# Changing a nanobody against CyaY, step by step

The target is the iron donor protein CyaY from Porticoccus.

Target sequence: MTEIGFTQLADELMLSVEDAIEGSGLDIDYESTGGVLTLTIEAENSKVIVSRQRAMSQVWLAARSGGFYLDHHDQNWRCTTTGETFEALLNRVCREQGAGEQEVFERSNG

Starting nanobody, numbered sequentially along its chain: DVQLQASGGGSVQAGGSLRLSCVASQNILIFRRLGWYRQVPGSQRERVALINRYGTFYAGSVEGRFTISRDNAKNSIYLQMNNLKPEDSAVYYCRARRSSGYWGQGTQVTVSS

Predicted starting complex, target first:
């Protein structure tokens, strides 16, 4: 994957997070600066951080439960250690950190 | 550079109404997210209302009583607050966001029992 191709895909992922938050109506604030997207989950004032790791062509996700690296394969970002998609991982860590039962990324139900 | 000017706060008896206004220095159509937040001393700022391209969203504590709206021609967003309760007393802030977020200055709402 080229560095330009990686950056475009990672930026599209980060924009998709912002769109998903808006569509969900969840009380999660977000700020994006320099390839770092910081989410604040207002119920607990807890944070989830998503950043580009250009040197390794990975996305990094930092949450209370730990740090997670994700690789892009077959149109998806997947956690290298758990196998979760980015969407599933983000839903899980946000739920653990006070977002409640509603998910940031709604599951496809058909 | 975007500036937001919030107004319309004041003192009111429980059960009363107030309408908050927030005027932006730029066309509010550029923002993806417009909202109202409130804060009491010693607590974190909480969102009470949001309007975006998906619609309007409210905190459970104000749903059915507060209404967020926008007037694009006047570059303004509003919060109509009905059936006010003492626990609604707070400083209210408007916020507008596209990529960076901008905050208005607070306007005090005080609800007497």
């Amino acid at each position: 994957m080229t560095e330009i191709g990686f950056t475009q895909l990672a930026d599209e992922l980060m924009l998709s997070v912002e769109d998903a938050i808006e569509g969900s109506g969840l009380d999660i604030d977000y700020e994006s600066t320099g390839g770092v997207l910081t989410l604040t989950i207002e119920a607990e004032n807890s944070k989830v951080i998503v950043s580009r790791q250009r040197a390794m062509s990975q996305v990094w996700l930092a949450a209370r439960s730990g740090g997670f690296y994700l690789d892009h394969h077959d149109q998806n970002w997947r956690c290298t250690t758990t196998g979760e998609t980015f969407e599933a991982l983000l839903n899980r860590v946000c739920r653990e950190q006070g977002a409640g039962e509603q998910e940031v990324f709604e599951r496809s139900n058909g | 550079d975007v500036q937001l000017q919030a107004s319309g706060g004041g003192s009111v008896q429980a059960g009363g109404s107030l309408r908050l206004s927030c005027v932006a220095s730029q066309n509010i159509l550029i923002f993806r997210r417009l909202g109202w937040y409130r804060q009491v001393p010693g607590s974190q700022r909480e969102r009470v209302a949001l309007i975006n391209r998906y619609g309007t969203f409210y905190a459970g504590s104000v749903e059915g009583r507060f209404t967020i709206s926008r007037d694009n021609a006047k570059n303004s967003i509003y919060l109509q607050m009905n059936n006010l309760k003492p626990e609604d007393s707070a400083v209210y802030y408007c916020r507008a966001r596209r990529s960076s977020g901008y905050w208005g200055q607070g306007t005090q709402v005080t609800v007497s029992s």

Each effect reported here rests on a computer model's assessment of the interface, so structures and outcomes alike are predicted, not measured.

## Step 1: Leu50Lys/Tyr54Gln

What do two polar replacements in the nanobody's CDR2 loop do?

Prediction: The effect is strongly negative. In the starting design, our first reference, Leu50 grazes the target's Glu22, and Tyr54 rests against Glu22 and Gly23 in a target helix. The variant has no reliable pose. Losing the ring may matter, since glycine leaves an exposed surface that a flat side chain can cover.

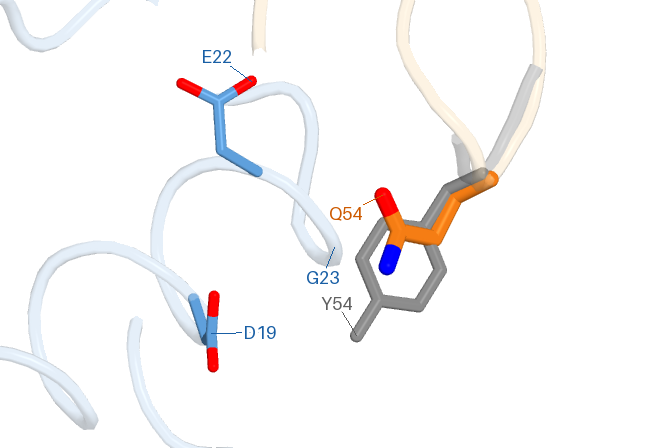
Tyr54Gln near target Asp19, Glu22 and Gly23, with the variant laid onto the earlier pose and the old side chain gray, the new one orange and target residues blue. In every panel, a dashed line is a polar contact in that particular model; the discussion ignores those that don't recur across predictions.

## Step 2: Arg33Ser/Tyr54Ala

How does the nanobody fare with small residues in CDR1 and CDR2?

Prediction: It underperforms badly in silico. Arg33, in CDR1, forms salt bridges with the target's Glu22 and Asp29 and a hydrogen bond to its Ile28 backbone. Serine is probably too short for these, and alanine offers little of Tyr54's surface. No convincing pose emerges, and either change could be responsible.

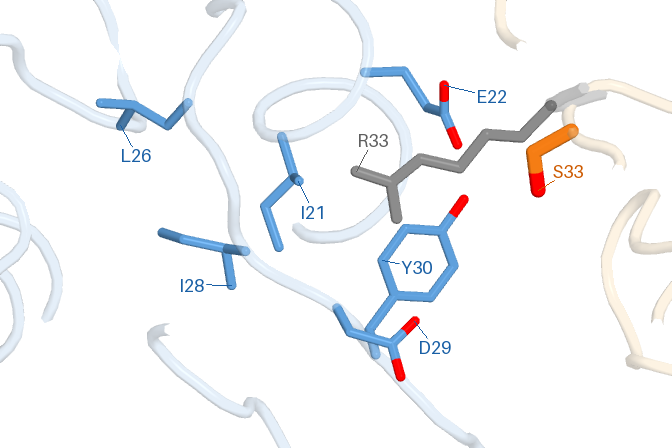
Arg33Ser with target Ile21, Glu22, Leu26, Ile28, Asp29 and Tyr30.

## Step 3: Arg97Met

What happens when a CDR3 arginine becomes methionine?

Prediction: The modelled interaction gets stronger. Arg97 lies against Tyr30, on a target strand, and hydrogen-bonds to its backbone. Methionine loses the bond but keeps the packing. A slim, flexible chain may suit this spot, though the contacts alone do not explain the gain. This variant becomes the reference.

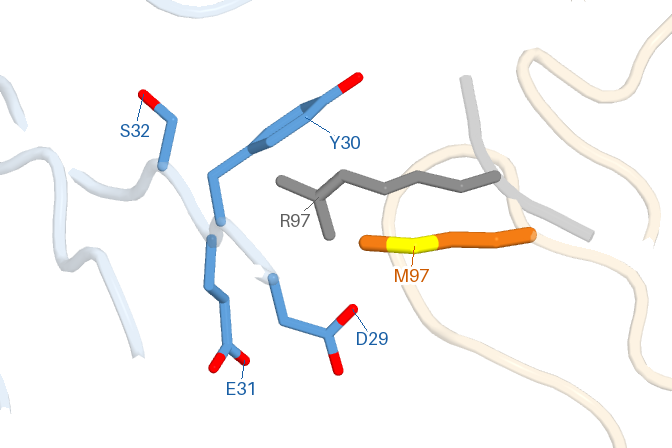
Arg97Met with target Asp29, Tyr30, Glu31 and Ser32.

## Step 4: Phe57Gly

What if a CDR2 side chain is removed altogether?

Prediction: Affinity is expected to stay about the same. Phe57 covers the target's Ser24 and Gly25, while glycine makes no lasting contact. New contacts in CDR3 may compensate: Ser99 forms a backbone hydrogen bond with the target's Ser32, and Ser100 settles against its Glu31. The reference keeps Phe57.

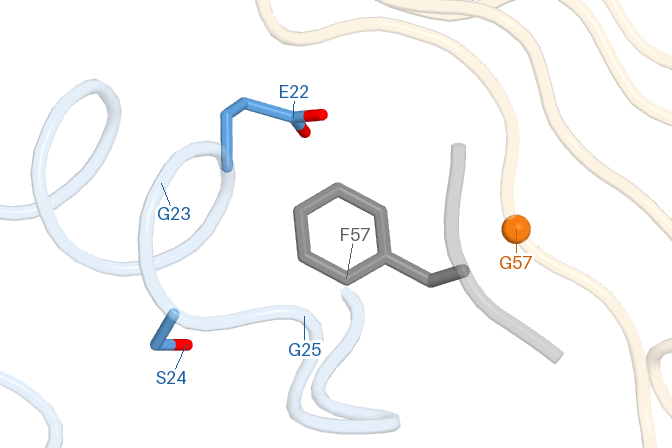
Phe57Gly with target Glu22, Gly23, Ser24 and Gly25.

## Step 5: Arg32Asn/Tyr54Phe

How does a shorter CDR1 residue combine with a ring lacking its hydroxyl?

Prediction: The variant underperforms in silico. The nanobody's Arg32 pairs with the target's Glu18 and leans on Tyr30, whereas asparagine only brushes Glu22. Phe54 preserves the packing on Glu22 and Gly23, and nanobody Gln44 and Leu50 gain contacts. The lost salt bridge is a plausible cause, although neither change is isolated.

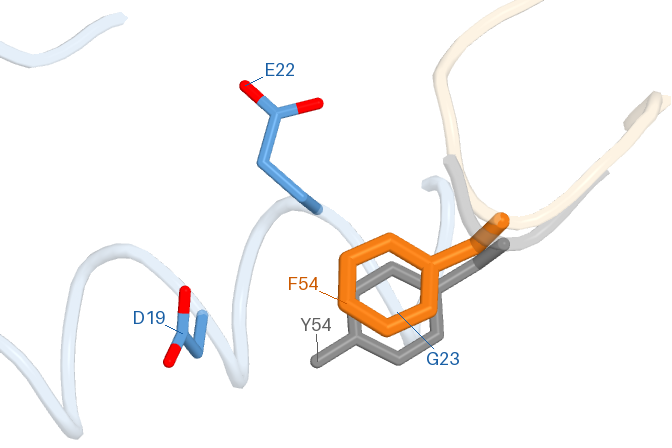
Tyr54Phe with target Asp19, Glu22 and Gly23.

## Step 6: Arg33Gly/Tyr54His

What comes of glycine at position 33 and histidine at 54?

Prediction: The modelled interaction gets much weaker, with no dependable pose. Glycine cannot replace Arg33's bonds to the target's Glu22, Asp29 and Ile28, and histidine puts a smaller, more polar ring where Tyr54 meets the helix. As in step 2, the two effects cannot be separated.

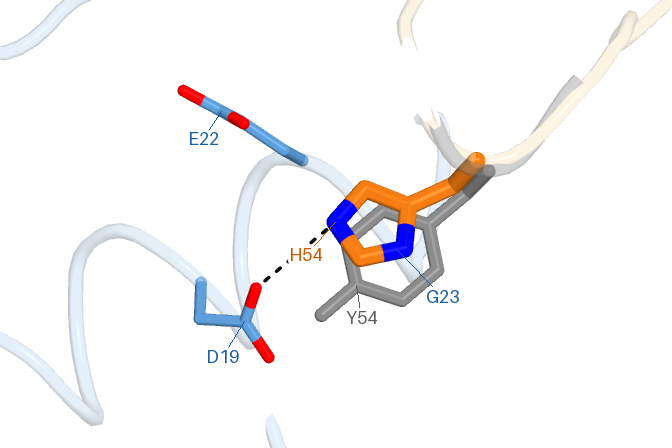
Tyr54His with target Asp19, Glu22 and Gly23.

## Step 7: Arg33Gln/Ser99Gly

What about glutamine at position 33, together with glycine in CDR3?

Prediction: The effect is positive. Gln33 gives up arginine's salt bridges and backbone bond and simply packs against the target's Glu22. The nanobody's Arg32 and Arg53 now form salt bridges with that glutamate, while Asn52 loses a hydrogen bond to it. Position 99 remains marginal, shifting from the target's Glu31 toward Asp29 and Tyr30.

Glutamine may let its neighbors reach Glu22, though the glycine could also contribute. Both changes enter the reference.

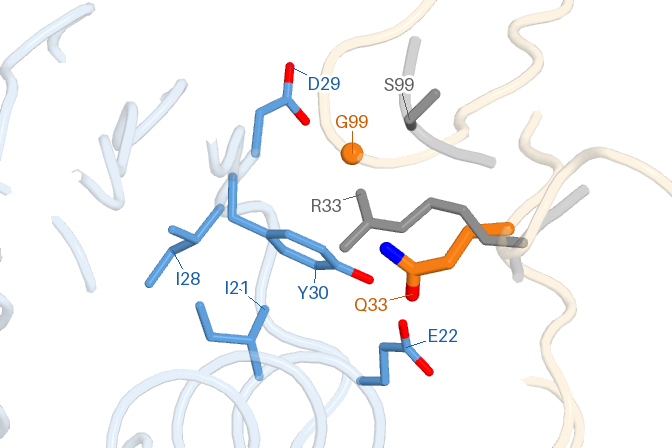
Arg33Gln/Ser99Gly with target Ile21, Glu22, Ile28, Asp29 and Tyr30.

## Step 8: Leu50Phe/Tyr54Phe

How do two phenylalanines in CDR2 perform?

Prediction: They underperform by a wide margin in silico. In the reference, Leu50 just reaches the target's Gly25 and Tyr54 covers Glu22 and Gly23, but the variant finds no trustworthy pose. Phe54 kept its packing in step 5, so bulk at position 50 is one possible, unproven cause.

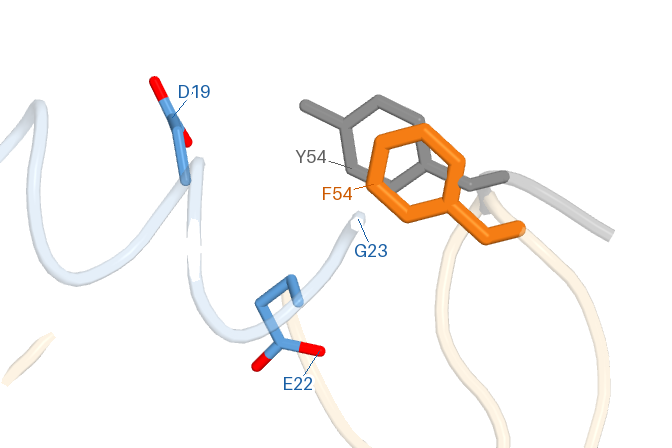
Tyr54Phe beside target Asp19, Glu22 and Gly23.

## Step 9: Arg32Lys/Tyr54Val

What follows from lysine at position 32 and valine at 54?

Prediction: Modelled affinity is far lower, and the pose becomes uncertain. Arg32 in the reference forms salt bridges with the target's Glu18, Asp19 and Glu22 and hydrogen-bonds to Tyr30. Lysine retains the charge but lacks the broad guanidinium group that can serve several partners. Valine also removes the ring over Gly23, so both changes could hurt.

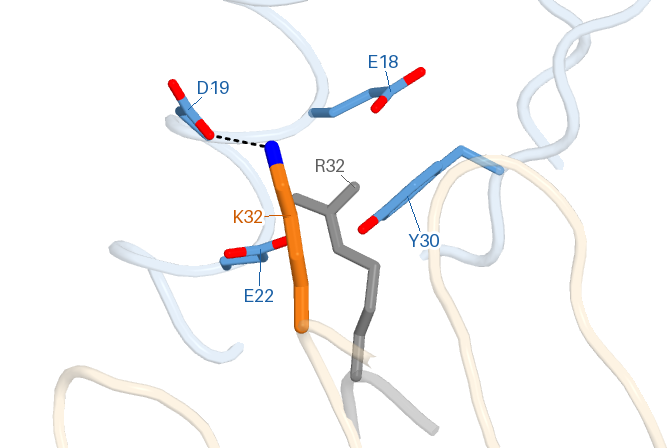
Arg32Lys with target Glu18, Asp19, Glu22 and Tyr30.

## Step 10: Tyr54Phe/Phe57Leu

What is the effect of changing both of these CDR2 rings?

Prediction: It is strongly negative. Phe54 still lies on the target's Glu22 and Gly23, and Leu57 keeps Gly25 but loses Ser24. The nanobody's framework Arg47 stops packing on the target's Asp27, and Arg53 loses its salt bridge to Glu22. Since removing the Phe57 side chain was tolerated earlier, these indirect losses or the missing hydroxyl may matter more.

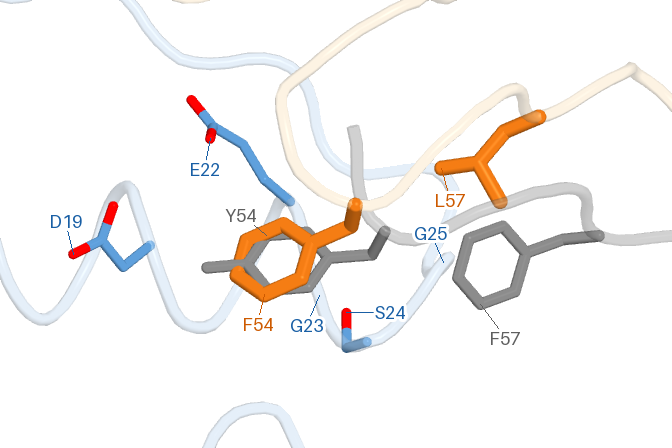
Tyr54Phe/Phe57Leu with target Asp19, Glu22, Gly23, Ser24 and Gly25.

## Step 11: Leu50Gln/Arg53Asn

How does CDR2 respond to two neutral amides?

Prediction: The modelled interaction gets far weaker. Neither new residue holds a steady contact, so Leu50's light touch on the target's Gly25 and Arg53's salt bridges to Asp19 and Glu22 disappear. Arg32 also loses its bridge to Glu18. The grip on the acidic helix seems to loosen, through either change or both.

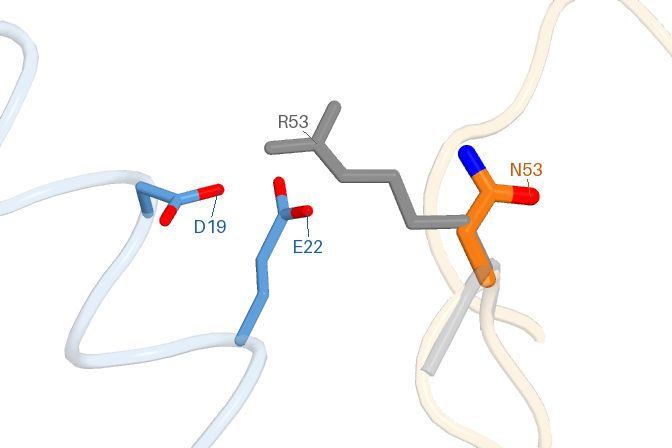
Arg53Asn with target Asp19 and Glu22.

## Step 12: Arg53Lys/Met97Lys

What does lysine do at both positions 53 and 97?

Prediction: The pair outperforms the reference in silico. Met97 by now only skims the target's Asp29, whereas Lys97 forms a salt bridge with it, packs on Tyr30 and hydrogen-bonds to the Tyr30 backbone. Lys53 keeps the bridge to Asp19 but releases Glu22, which gains hydrogen bonds from the nanobody's Gln33 and Asn52.

Lysine's slim chain and charged tip seem suited to a tyrosine beside an aspartate, though the credit belongs to the pair. This is the new reference.

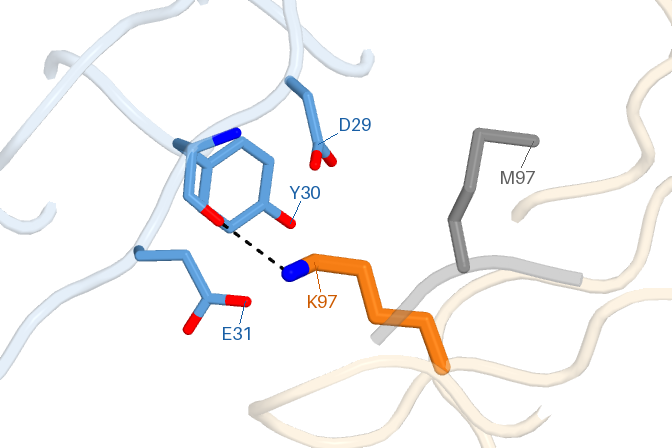
Met97Lys with target Asp29, Tyr30 and Glu31.

## Step 13: Ser100Glu/Gly101Ser

What happens with glutamate and serine late in CDR3?

Prediction: The effect is large and negative. Ser100 hydrogen-bonds to the target's Glu31, while Glu100 bonds instead with the target's Ser32 and Thr33. Ser101 turns glycine's faint contact with Glu31 into hydrogen bonds, and nanobody Arg95 gains a salt bridge there. These contacts do not explain the decline, but adding negative charge near an acidic surface might.

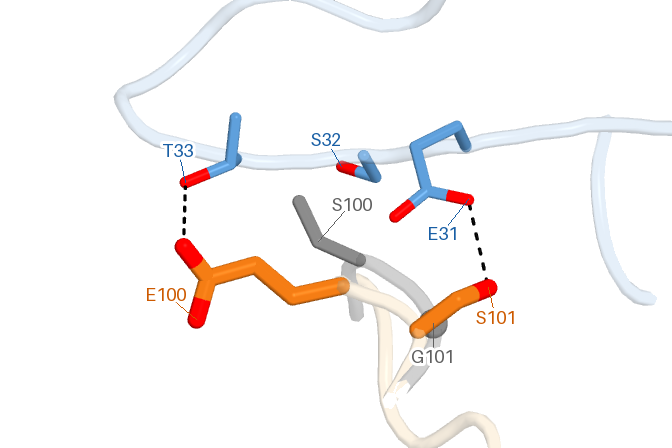
Ser100Glu/Gly101Ser with target Glu31, Ser32 and Thr33, the old binder laid onto the new pose.

## Step 14: Arg95Leu

What if leucine replaces the arginine at the start of CDR3?

Prediction: Computed affinity is much lower. Arg95 forms a salt bridge with the target's Asp29, which leucine cannot do, and the variant lacks a credible pose. This single change suggests that Arg95 anchors the nanobody to the strand, even with Lys97 available to the same aspartate.

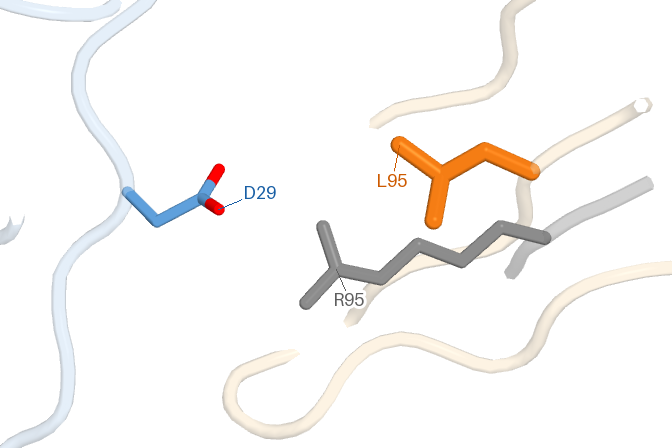
Arg95Leu with target Asp29.

## Step 15: Arg32Tyr

How does an aromatic residue fare at position 32?

Prediction: The modelled interaction gets weaker. Arg32 links the target's Glu18, Glu22 and Tyr30, but tyrosine makes no stable contact. The nanobody's Asn52 also loses a hydrogen bond and packing with Glu22, and Lys97 its bond to the Tyr30 backbone. Arginine appears to support contacts beyond its own.

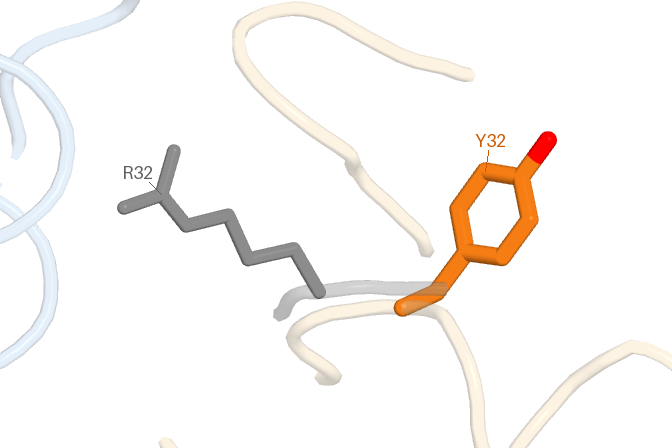
Arg32Tyr, with the old binder laid onto the new pose and no target residue close enough to be drawn.

## Step 16: Tyr54Phe/Phe57Trp

What does Phe54 do alongside a larger ring at position 57?

Prediction: The combination underperforms in silico. Phe54 adds the target's Asp19 to its packing partners, but Trp57 hardly reaches Gly25, which Phe57 covered. Arg47 gains bonds to the target's Leu26 backbone and Asp27, while Arg32 loses its hydrogen bond to Tyr30. This mixed exchange offers no clear explanation.

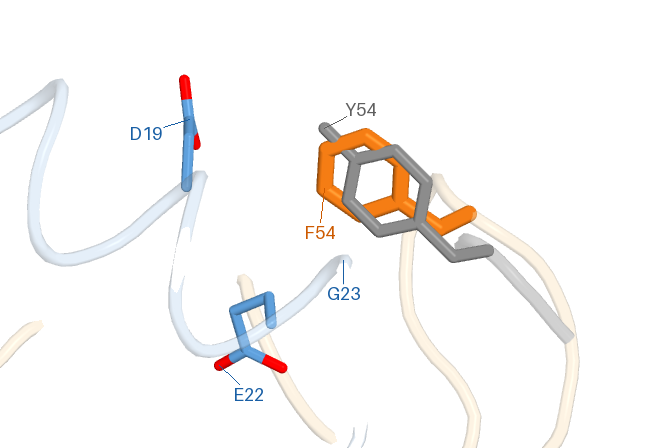
Tyr54Phe next to target Asp19, Glu22 and Gly23.

## Step 17: Gln33Arg/Lys97Arg

What happens when both starting arginines return?

Prediction: Expected affinity is much lower. Where Gln33 engaged only the target's Glu22, Arg33 forms salt bridges with Glu22 and Asp29 and bonds to the Leu26 and Ile28 backbones. Arg97 retains lysine's contacts, while Arg32 loses its hydrogen bond to Tyr30. The richer contacts do not account for the result. Crowding of positive groups around Asp29 is one possibility.

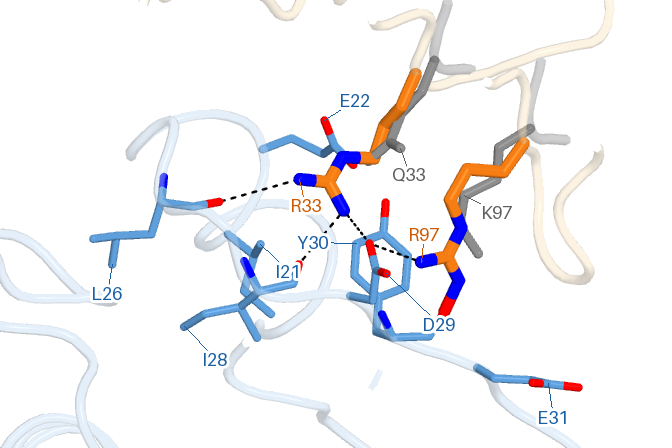
Gln33Arg/Lys97Arg with target Ile21, Glu22, Leu26, Ile28, Asp29, Tyr30 and Glu31.

## Step 18: Lys53His

What does histidine do at position 53?

Prediction: The modelled interaction is essentially unchanged. Lysine's salt bridge to the target's Asp19 gives way to a glancing contact, suggesting that this bridge contributes little. The reference keeps Lys53.

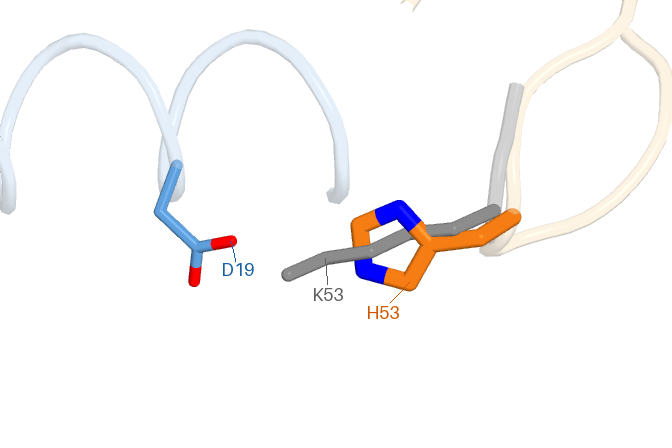
Lys53His with target Asp19.

## The resulting design

The best design is the reference from step 12, which differs from the start by Arg33Gln/Arg53Lys/Arg97Lys/Ser99Gly. It far outperforms the start in silico, with moderate confidence in the predicted interface.

Final sequence: DVQLQASGGGSVQAGGSLRLSCVASQNILIFRQLGWYRQVPGSQRERVALINKYGTFYAGSVEGRFTISRDNAKNSIYLQMNNLKPEDSAVYYCRAKRGSGYWGQGTQVTVSS

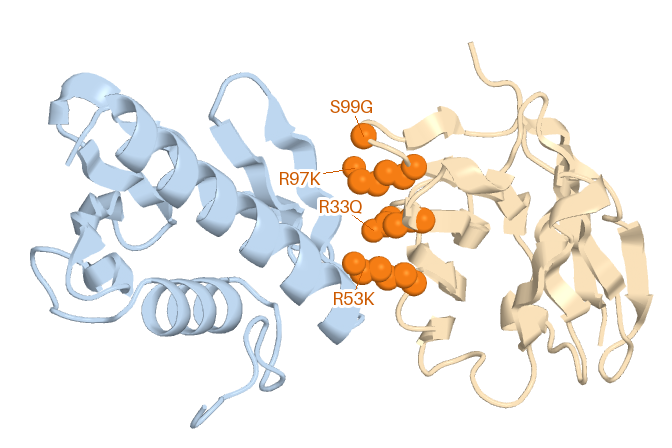
The whole final complex, with the target pale blue, the binder pale orange and side chains that differ from the start as orange spheres.

## What CyaY wants from a binder

The predictions favor well-placed positive charge across an acidic helix and strand. The best-supported anchors are the nanobody's Arg32, facing the target's Glu18 and Glu22, and Arg95, facing Asp29. Around them, the favored design uses neutral Gln33 and Asn52 to hydrogen-bond with Glu22, and Lys97 to pair with Asp29 while lying against Tyr30. Framework Arg47 meets the target's Gly25 and Asp27 but was never varied.

Tyr54, over Glu22 and Gly23, and Leu50 look worth keeping: every variant that replaced either did worse, though always with a second change. Position 53 accepts histidine for lysine, and position 57 tolerated glycine.

The predictions disfavor replacing either anchor, restoring arginine at both 33 and 97, and introducing Glu100 with Ser101. Those last two variants gain contacts yet have much lower predicted affinity, so extra contacts alone are a poor guide on this surface.